# Substitutions in a minibinder against a Flavobacterium lipocalin-like protein

The target was a lipocalin-like domain-containing protein from Flavobacterium.

Target sequence: MKYLISIAFLFLTINVKSQNQSKDQIVGDWKVTNVIVKSTDKNKIDLANSFKNSIFSFKPNDYFSFTSAEKSKLIMMVVEQLKNKKWLFEEKSQTIRIGSAKDSYSIMFILPKIENNKASFEIGETEINLELIKI

Starting binder sequence: MSEREALLAFRPFLKRLFKSFLEDLEEKLREGGDMSEEERERIREMMRDFADFFEEFERRLRRQ

Modelled complex:
């Protein structure tokens, strides 16, 4: 009897910690300081450069915002489609998913690696890698 | 990565942005509310921008 209760308590503790730790690290405002792209495609290079000095904001209530310092045509298309969208963190794939329930959070994917107040974001399917600081 | 591979990798990202744009527009139309002329012009401009980008990608892919 008491061993089953102890095992159940340990199981609940492990699950709670696992579910919350990575999402808590993402919450906040992140400013892009550097951009790395391995591509010769002009549109991809222009999009990558447009991310410099942009801010990704991940709120605890799942709201997401993105502001761009640049006004290129392609980045403005991204900014417009990210308005009023939400974020979730898919722990199995370690992926930030941007979108809404209607699109299954599929508008944009970000693969984060976070170490304290520094992060790298790989923007899915673009080969654009961002370096960020938490502000 | 070859130019063709880079273009093909970028195309799904643009398709998702366009799909999102169409879904937002469809919802606005379903709600039946009036759109200002400013909103209509913004939508036209976005449609042109998406069409221009997709046309350019198809042109580049045919040359590869």
């Amino acid at each position: 009897m008491k061993y089953l209760i102890s095992i159940a308590f340990l199981f609940l503790t492990i699950n709670v910690k696992s579910q919350n730790q990575s999402k808590d690290q993402i919450v906040g405002d992140w400013k892009v300081t550097n951009v790395i792209v391995k591509s010769t495609d002009k549109n991809k290079i222009d999009l990558a450069n447009s991310f410099k000095n942009s801010i990704f904001s991940f709120k605890p209530n799942d709201y997401f915002s993105f502001t761009s310092a640049e006004k290129s045509k392609l980045i403005m298309m991204v900014v417009e489609q990210l308005k009023n969208k939400k974020w979730l963190f898919e722990e199995k794939s370690q992926t930030i998913r941007i979108g809404s329930a209607k699109d299954s959070y599929s508008i944009m994917f970000i693969l984060p690696k976070i170490e304290n107040n520094k992060a790298s974001f790989e923007i899915g399917e673009t080969e654009i890698n961002l370096e960020l600081i938490k502000i | 990565m070859s130019e063709r591979e880079a273009l093909l990798a970028f195309r799904p990202f643009l398709k998702r942005l366009f799909k999102s744009f169409l879904e937002d527009l469809e919802e606005k139309l379903r709600e039946g509310g009036d759109m200002s002329e400013e909103e209509r012009e913004r939508i036209r401009e976005m449609m042109r921008d998406f069409a221009d980008f997709f046309e350019e990608f198809e042109r580049r892919l045919r040359r590869q």

All structures and outcomes below were computed rather than measured, and remain plausible but untested predictions.

1. A6M+F53D was predicted to weaken binding relative to the starting design, which remained the reference. Binder Ala6 had made a backbone hydrogen bond to target Lys44, while Phe53, in helix 2, had rested against target Asn43, Lys73, Leu74 and Met77. The variant could not be placed reliably, perhaps because a carboxylate suited this partly hydrophobic patch poorly.

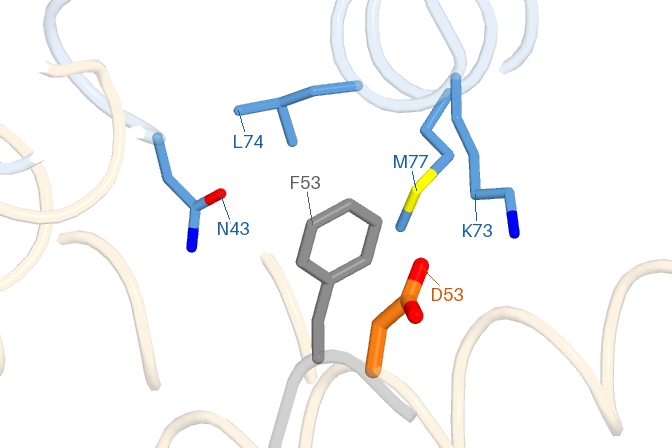
F53D overlaid on the reference pose near target Asn43, Lys73, Leu74 and Met77, with the old side chain gray, the new one orange and target residues blue. These views use one predicted model apiece and draw its polar contacts as dashes; only those that persist from model to model count as bonds in the text.

2. R16F+S20H+D49V was predicted to diminish binding sharply. In the reference, binder Arg16 and Asp49 formed salt bridges with target Glu125 and Lys73, respectively, and binder Ser20 hydrogen-bonded to target Gln81. No dependable pose emerged; lost charge pairing or crowding at position 20 may have contributed.

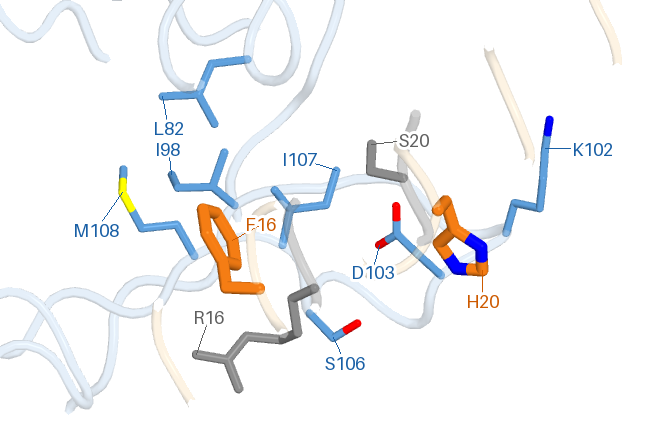
R16F+S20H overlaid on the reference pose near target Asp103, Ser106, Ile107 and Met108.

3. L14F+D24N+D49N was predicted to strengthen binding and became the reference. In helix 1, Leu14 had only grazed target Leu74, whereas Phe14 packed against target Leu47, Leu74 and Met77. The asparagines gave up salt bridges to target Lys85 and Lys73, although binder Asn49 still lay against target Lys73 and Met77. Fuller hydrophobic packing may have outweighed those losses, but the substitutions were not tested separately.

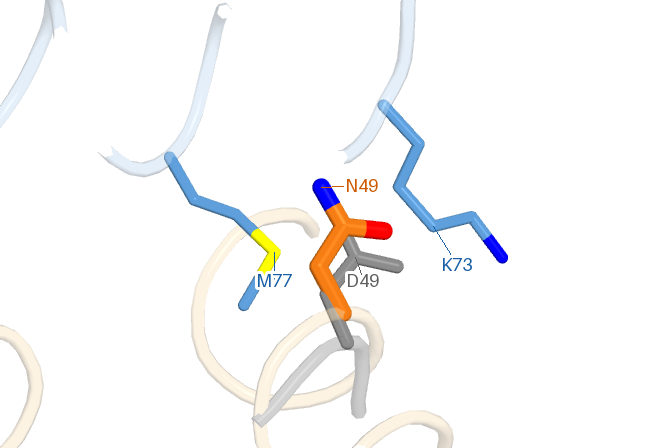
D49N beside target Lys73 and Met77.

4. E23Q+D52E left predicted binding about the same and was not kept. Binder residue 23 still only brushed target Asp103. Glu52 preserved the salt bridge from binder Asp52 to target Lys73, suggesting that either acid could reach the flexible lysine.

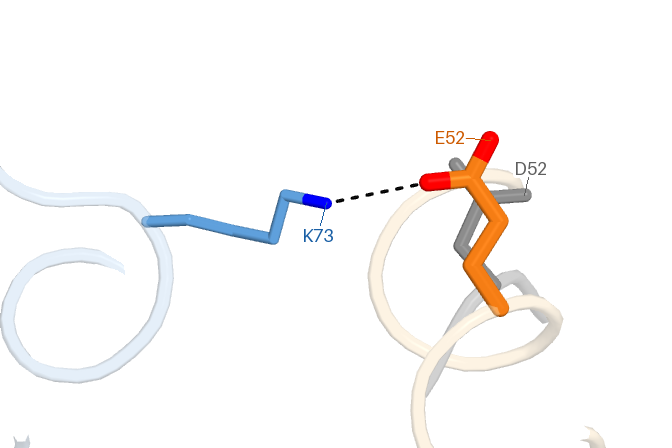
D52E beside target Lys73.

5. L17T+E27R was predicted to weaken binding greatly. Binder Leu17 had packed against target Val78 and Gln81, and binder Glu27 had paired with target Lys102. The variant's placement was uncertain, but a smaller, more polar residue at 17 and a positive charge facing lysine were both plausible liabilities.

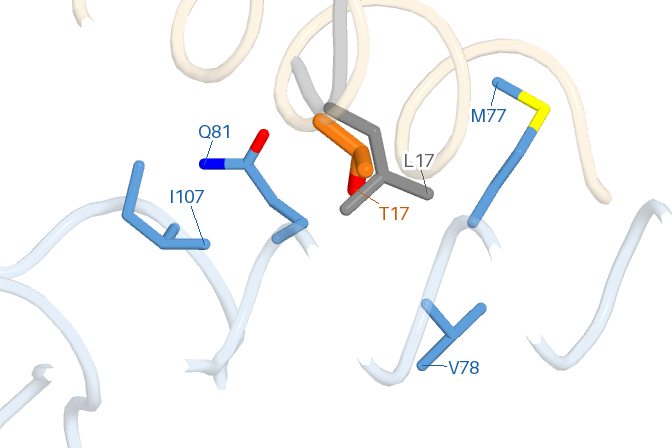
L17T near target Met77, Val78, Gln81 and Ile107.

6. With R60K, predicted binding was essentially unchanged, and the reference stood. Lysine maintained the salt bridge from helix 2 to target Asp41, so either positive side chain appeared adequate. An added contact between binder Leu7 and the same aspartate brought no evident benefit.

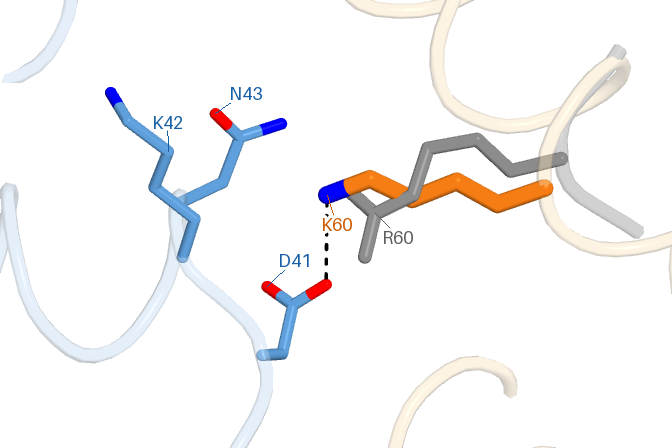
R60K near target Asp41, Lys42 and Asn43.

7. F21L+E23Q+F53L was predicted to diminish binding severely. Binder Phe21 had made a backbone hydrogen bond to target Gln81, and binder Phe53 had leaned on target Leu74. The variant had no reliable pose. Because E23Q had been tolerated in variant 4, loss of one or both aromatic rings seemed the likelier cause.

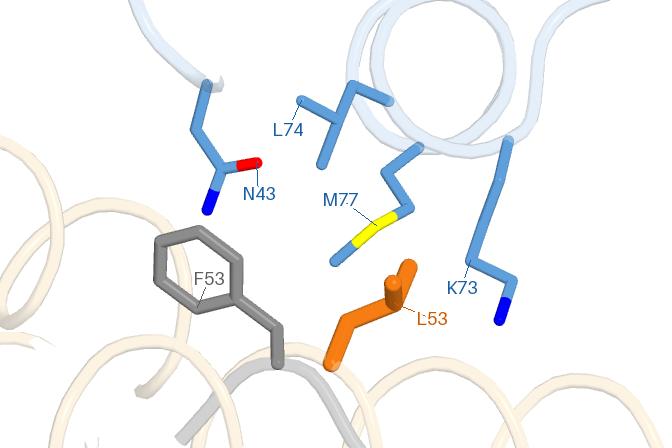
F53L overlaid on the reference pose near target Asn43, Lys73, Leu74 and Met77.

8. R44E had no appreciable effect on predicted binding and was set aside. Neither side chain at this helix 2 position made lasting contact with the target, which probably explained why charge reversal was tolerated.

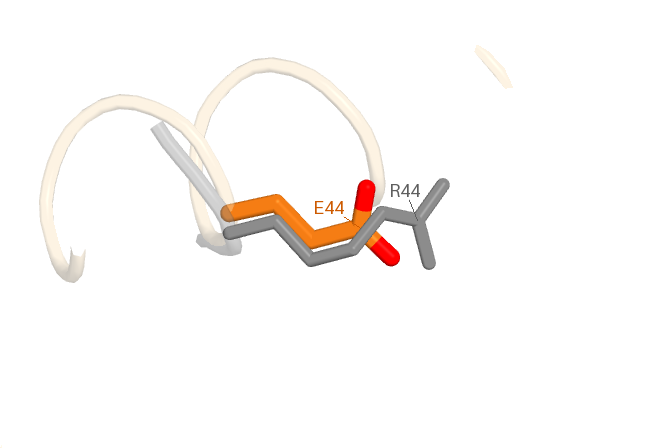
R44E, with no target residue close enough to be drawn.

9. P12R was predicted to boost binding substantially and became the reference. Binder Pro12 had scarcely reached target Glu125, whereas Arg12 formed a salt bridge with it. That loop glutamate also gained packing from binder Ala9 and a backbone-to-backbone hydrogen bond with binder Phe10. Removing proline may have helped helix 1 settle against the loop. These gains apparently outweighed the loss of polar links from binder Ser20 and Glu27 to target Gln81 and Lys102, respectively.

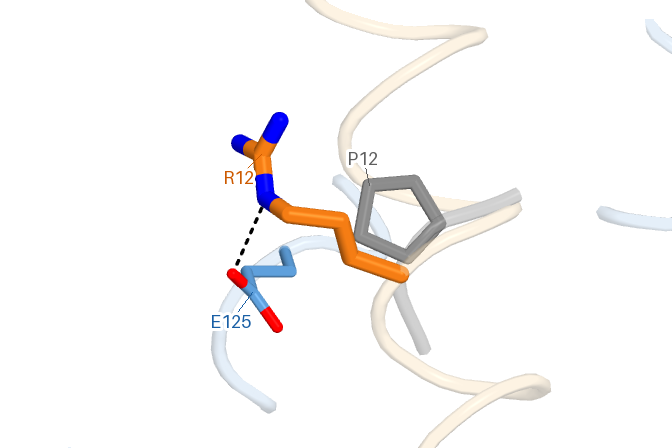
P12R beside target Glu125.

10. L17G was predicted to weaken binding drastically, and no trustworthy pose was obtained. Glycine removed the side chain that had covered target Val78 and Gln81, and may also have loosened helix 1. Together with variant 5, this suggested a need for hydrophobic bulk here.

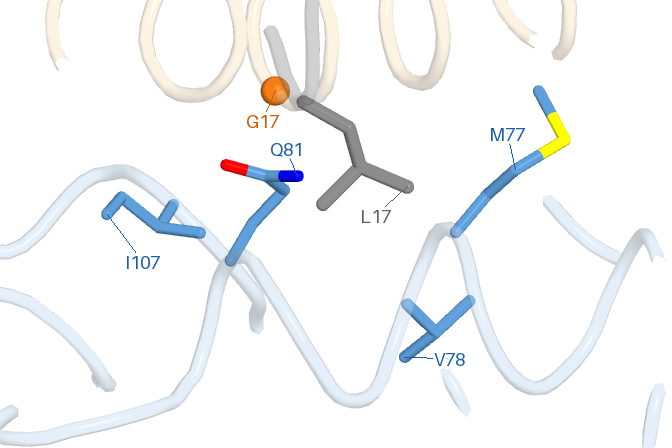
L17G overlaid on the reference pose near target Met77, Val78, Gln81 and Ile107.

11. Predicted binding held steady with E56D, which was not retained. Both acids lay at the fringe of the interface, in marginal contact with target Asn43. Binder Phe53 gained packing against that asparagine, while binder Phe13 lost contact with target Ile123.

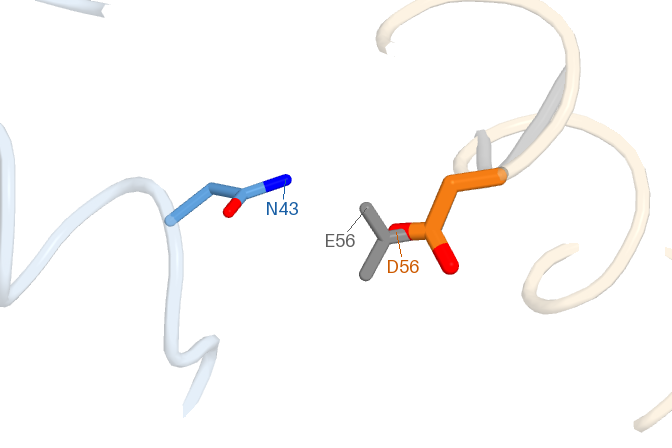
E56D beside target Asn43.

12. S20A+R60K was predicted to strengthen binding and became the reference. Binder Ser20 had only skimmed target Gln81, Lys85 and Ile107, whereas Ala20 packed against the isoleucine. Binder Lys60 kept the salt bridge to target Asp41, and binder Phe21 lost its backbone hydrogen bond to target Gln81. Since R60K alone had been neutral on an earlier reference, the gain probably came from alanine, whose small, nonpolar, helix-favoring side chain would suit this site.

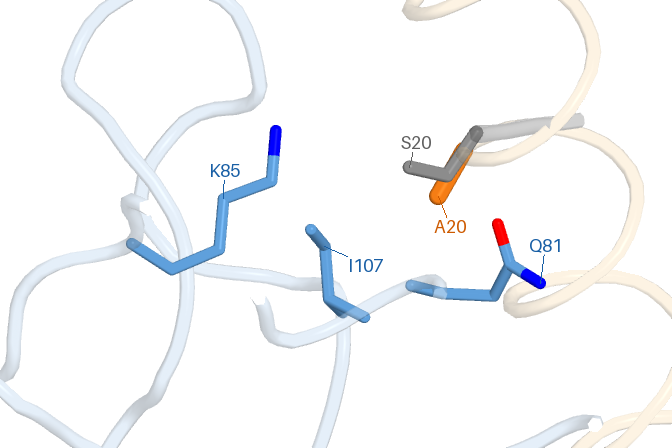
S20A near target Gln81, Lys85 and Ile107.

13. F21H+E56D made little difference to predicted binding and was not adopted. Binder residue 21 traded packing against target Gln81 for a backbone hydrogen bond, and binder Asp56 gained a hydrogen bond to target Asn43. Such bonds compete with water, which may have limited their value.

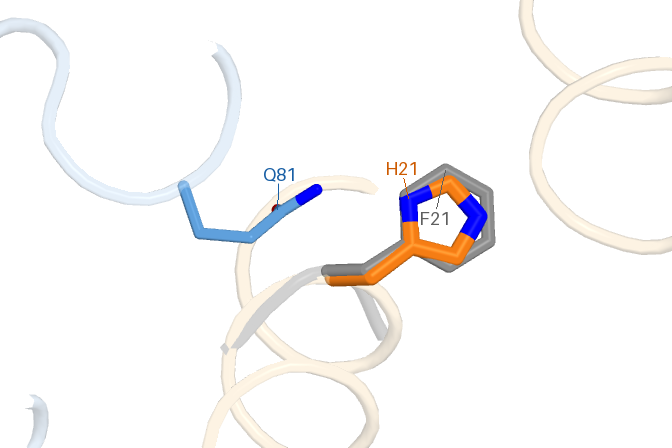
F21H beside target Gln81.

14. R16G+E39Q was predicted to diminish binding markedly. Binder Arg16 had paired with target Glu125, packed against target Phe109 and hydrogen-bonded to the backbone of target Ser106. Glycine kept none of these contacts. The pose shifted, breaking contacts from binder Ala9 and Phe10 to target Glu125, and from binder Ala20 to target Ile107. Binder residue 39 had no stable contact in either form, so R16G was the likelier cause, though it was not tested alone.

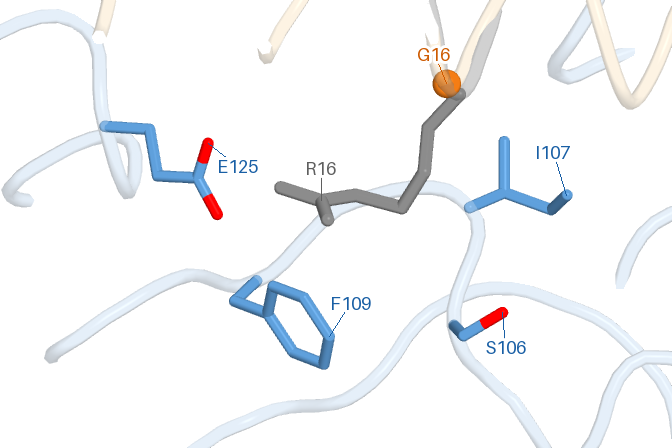
R16G near target Ser106, Ile107, Phe109 and Glu125.

15. F10Y+L17I+E56D was predicted to leave binding much as it was, and the reference stood. Binder Tyr10 kept the phenylalanine's contacts and added a hydrogen bond to target Asn43, while binder Asp56 made no consistent contact. Ile17 still covered target Val78 and Gln81, consistent with a need for hydrophobic bulk. Binder Phe14 and Phe53 both lost contact with target Leu74, possibly offsetting gains elsewhere.

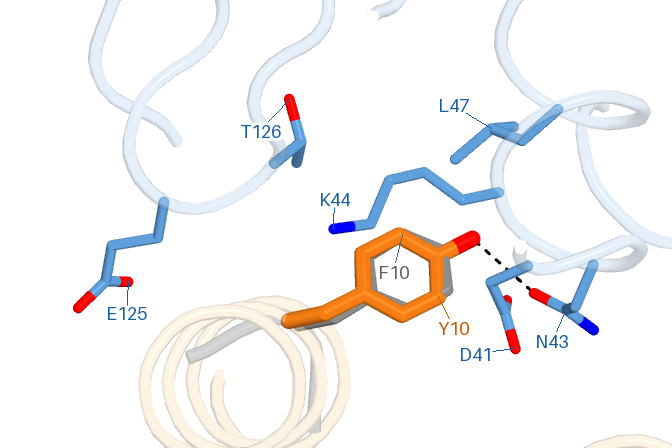
F10Y near target Asn43, Lys44, Leu47, Glu125 and Thr126.

16. A6S produced no clear change in predicted binding and was not carried forward. Binder Ala6 had made only glancing contact with target Lys44, Glu125 and Glu127. Serine added a hydrogen bond to target Glu127, perhaps too exposed to contribute much.

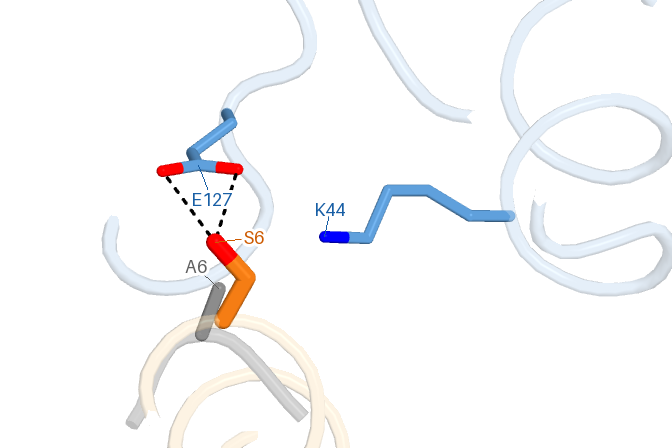
A6S near target Lys44 and Glu127.

The best design was variant 12, which carried P12R+L14F+S20A+D24N+D49N+R60K. Together, these substitutions were predicted to strengthen binding greatly over the start, and the interface was modelled with confidence.

Final binder sequence: MSEREALLAFRRFFKRLFKAFLENLEEKLREGGDMSEEERERIREMMRNFADFFEEFERKLRRQ

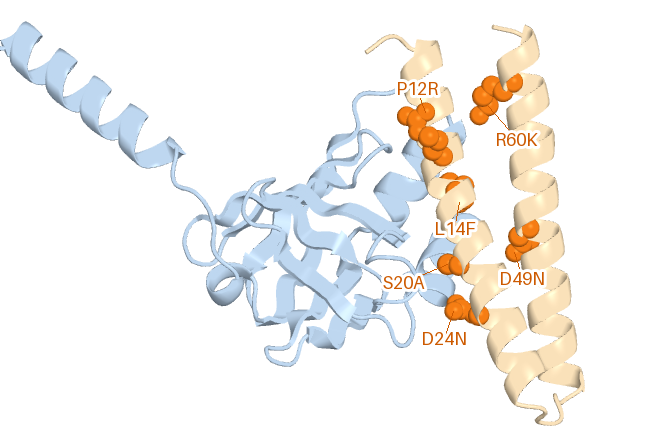
The final complex, with the target pale blue, the binder pale orange and side chains that differ from the start as orange spheres.

The predictions favored a bulky hydrophobic face on binder helix 1, where Phe10, Phe13, Phe14 and Leu17 covered a target surface including Leu47, Leu74, Met77, Val78 and Met108. Tyrosine at 10 and isoleucine at 17 were tolerated together. The predictions also favored arginines at binder positions 12 and 16, both paired with target Glu125, and apparently a small nonpolar residue at 20 against target Ile107. On helix 2, Met46, Asn49, Phe50 and Phe53 packed along the target helix bearing Leu74 and Met77, while either lysine or arginine at 60 complemented target Asp41.

The predictions argued against glycine at binder position 17, and against combinations that placed threonine there or replaced binder Arg16 or Phe53. Extra hydrogen bonds at the edge of the interface offered little predicted benefit.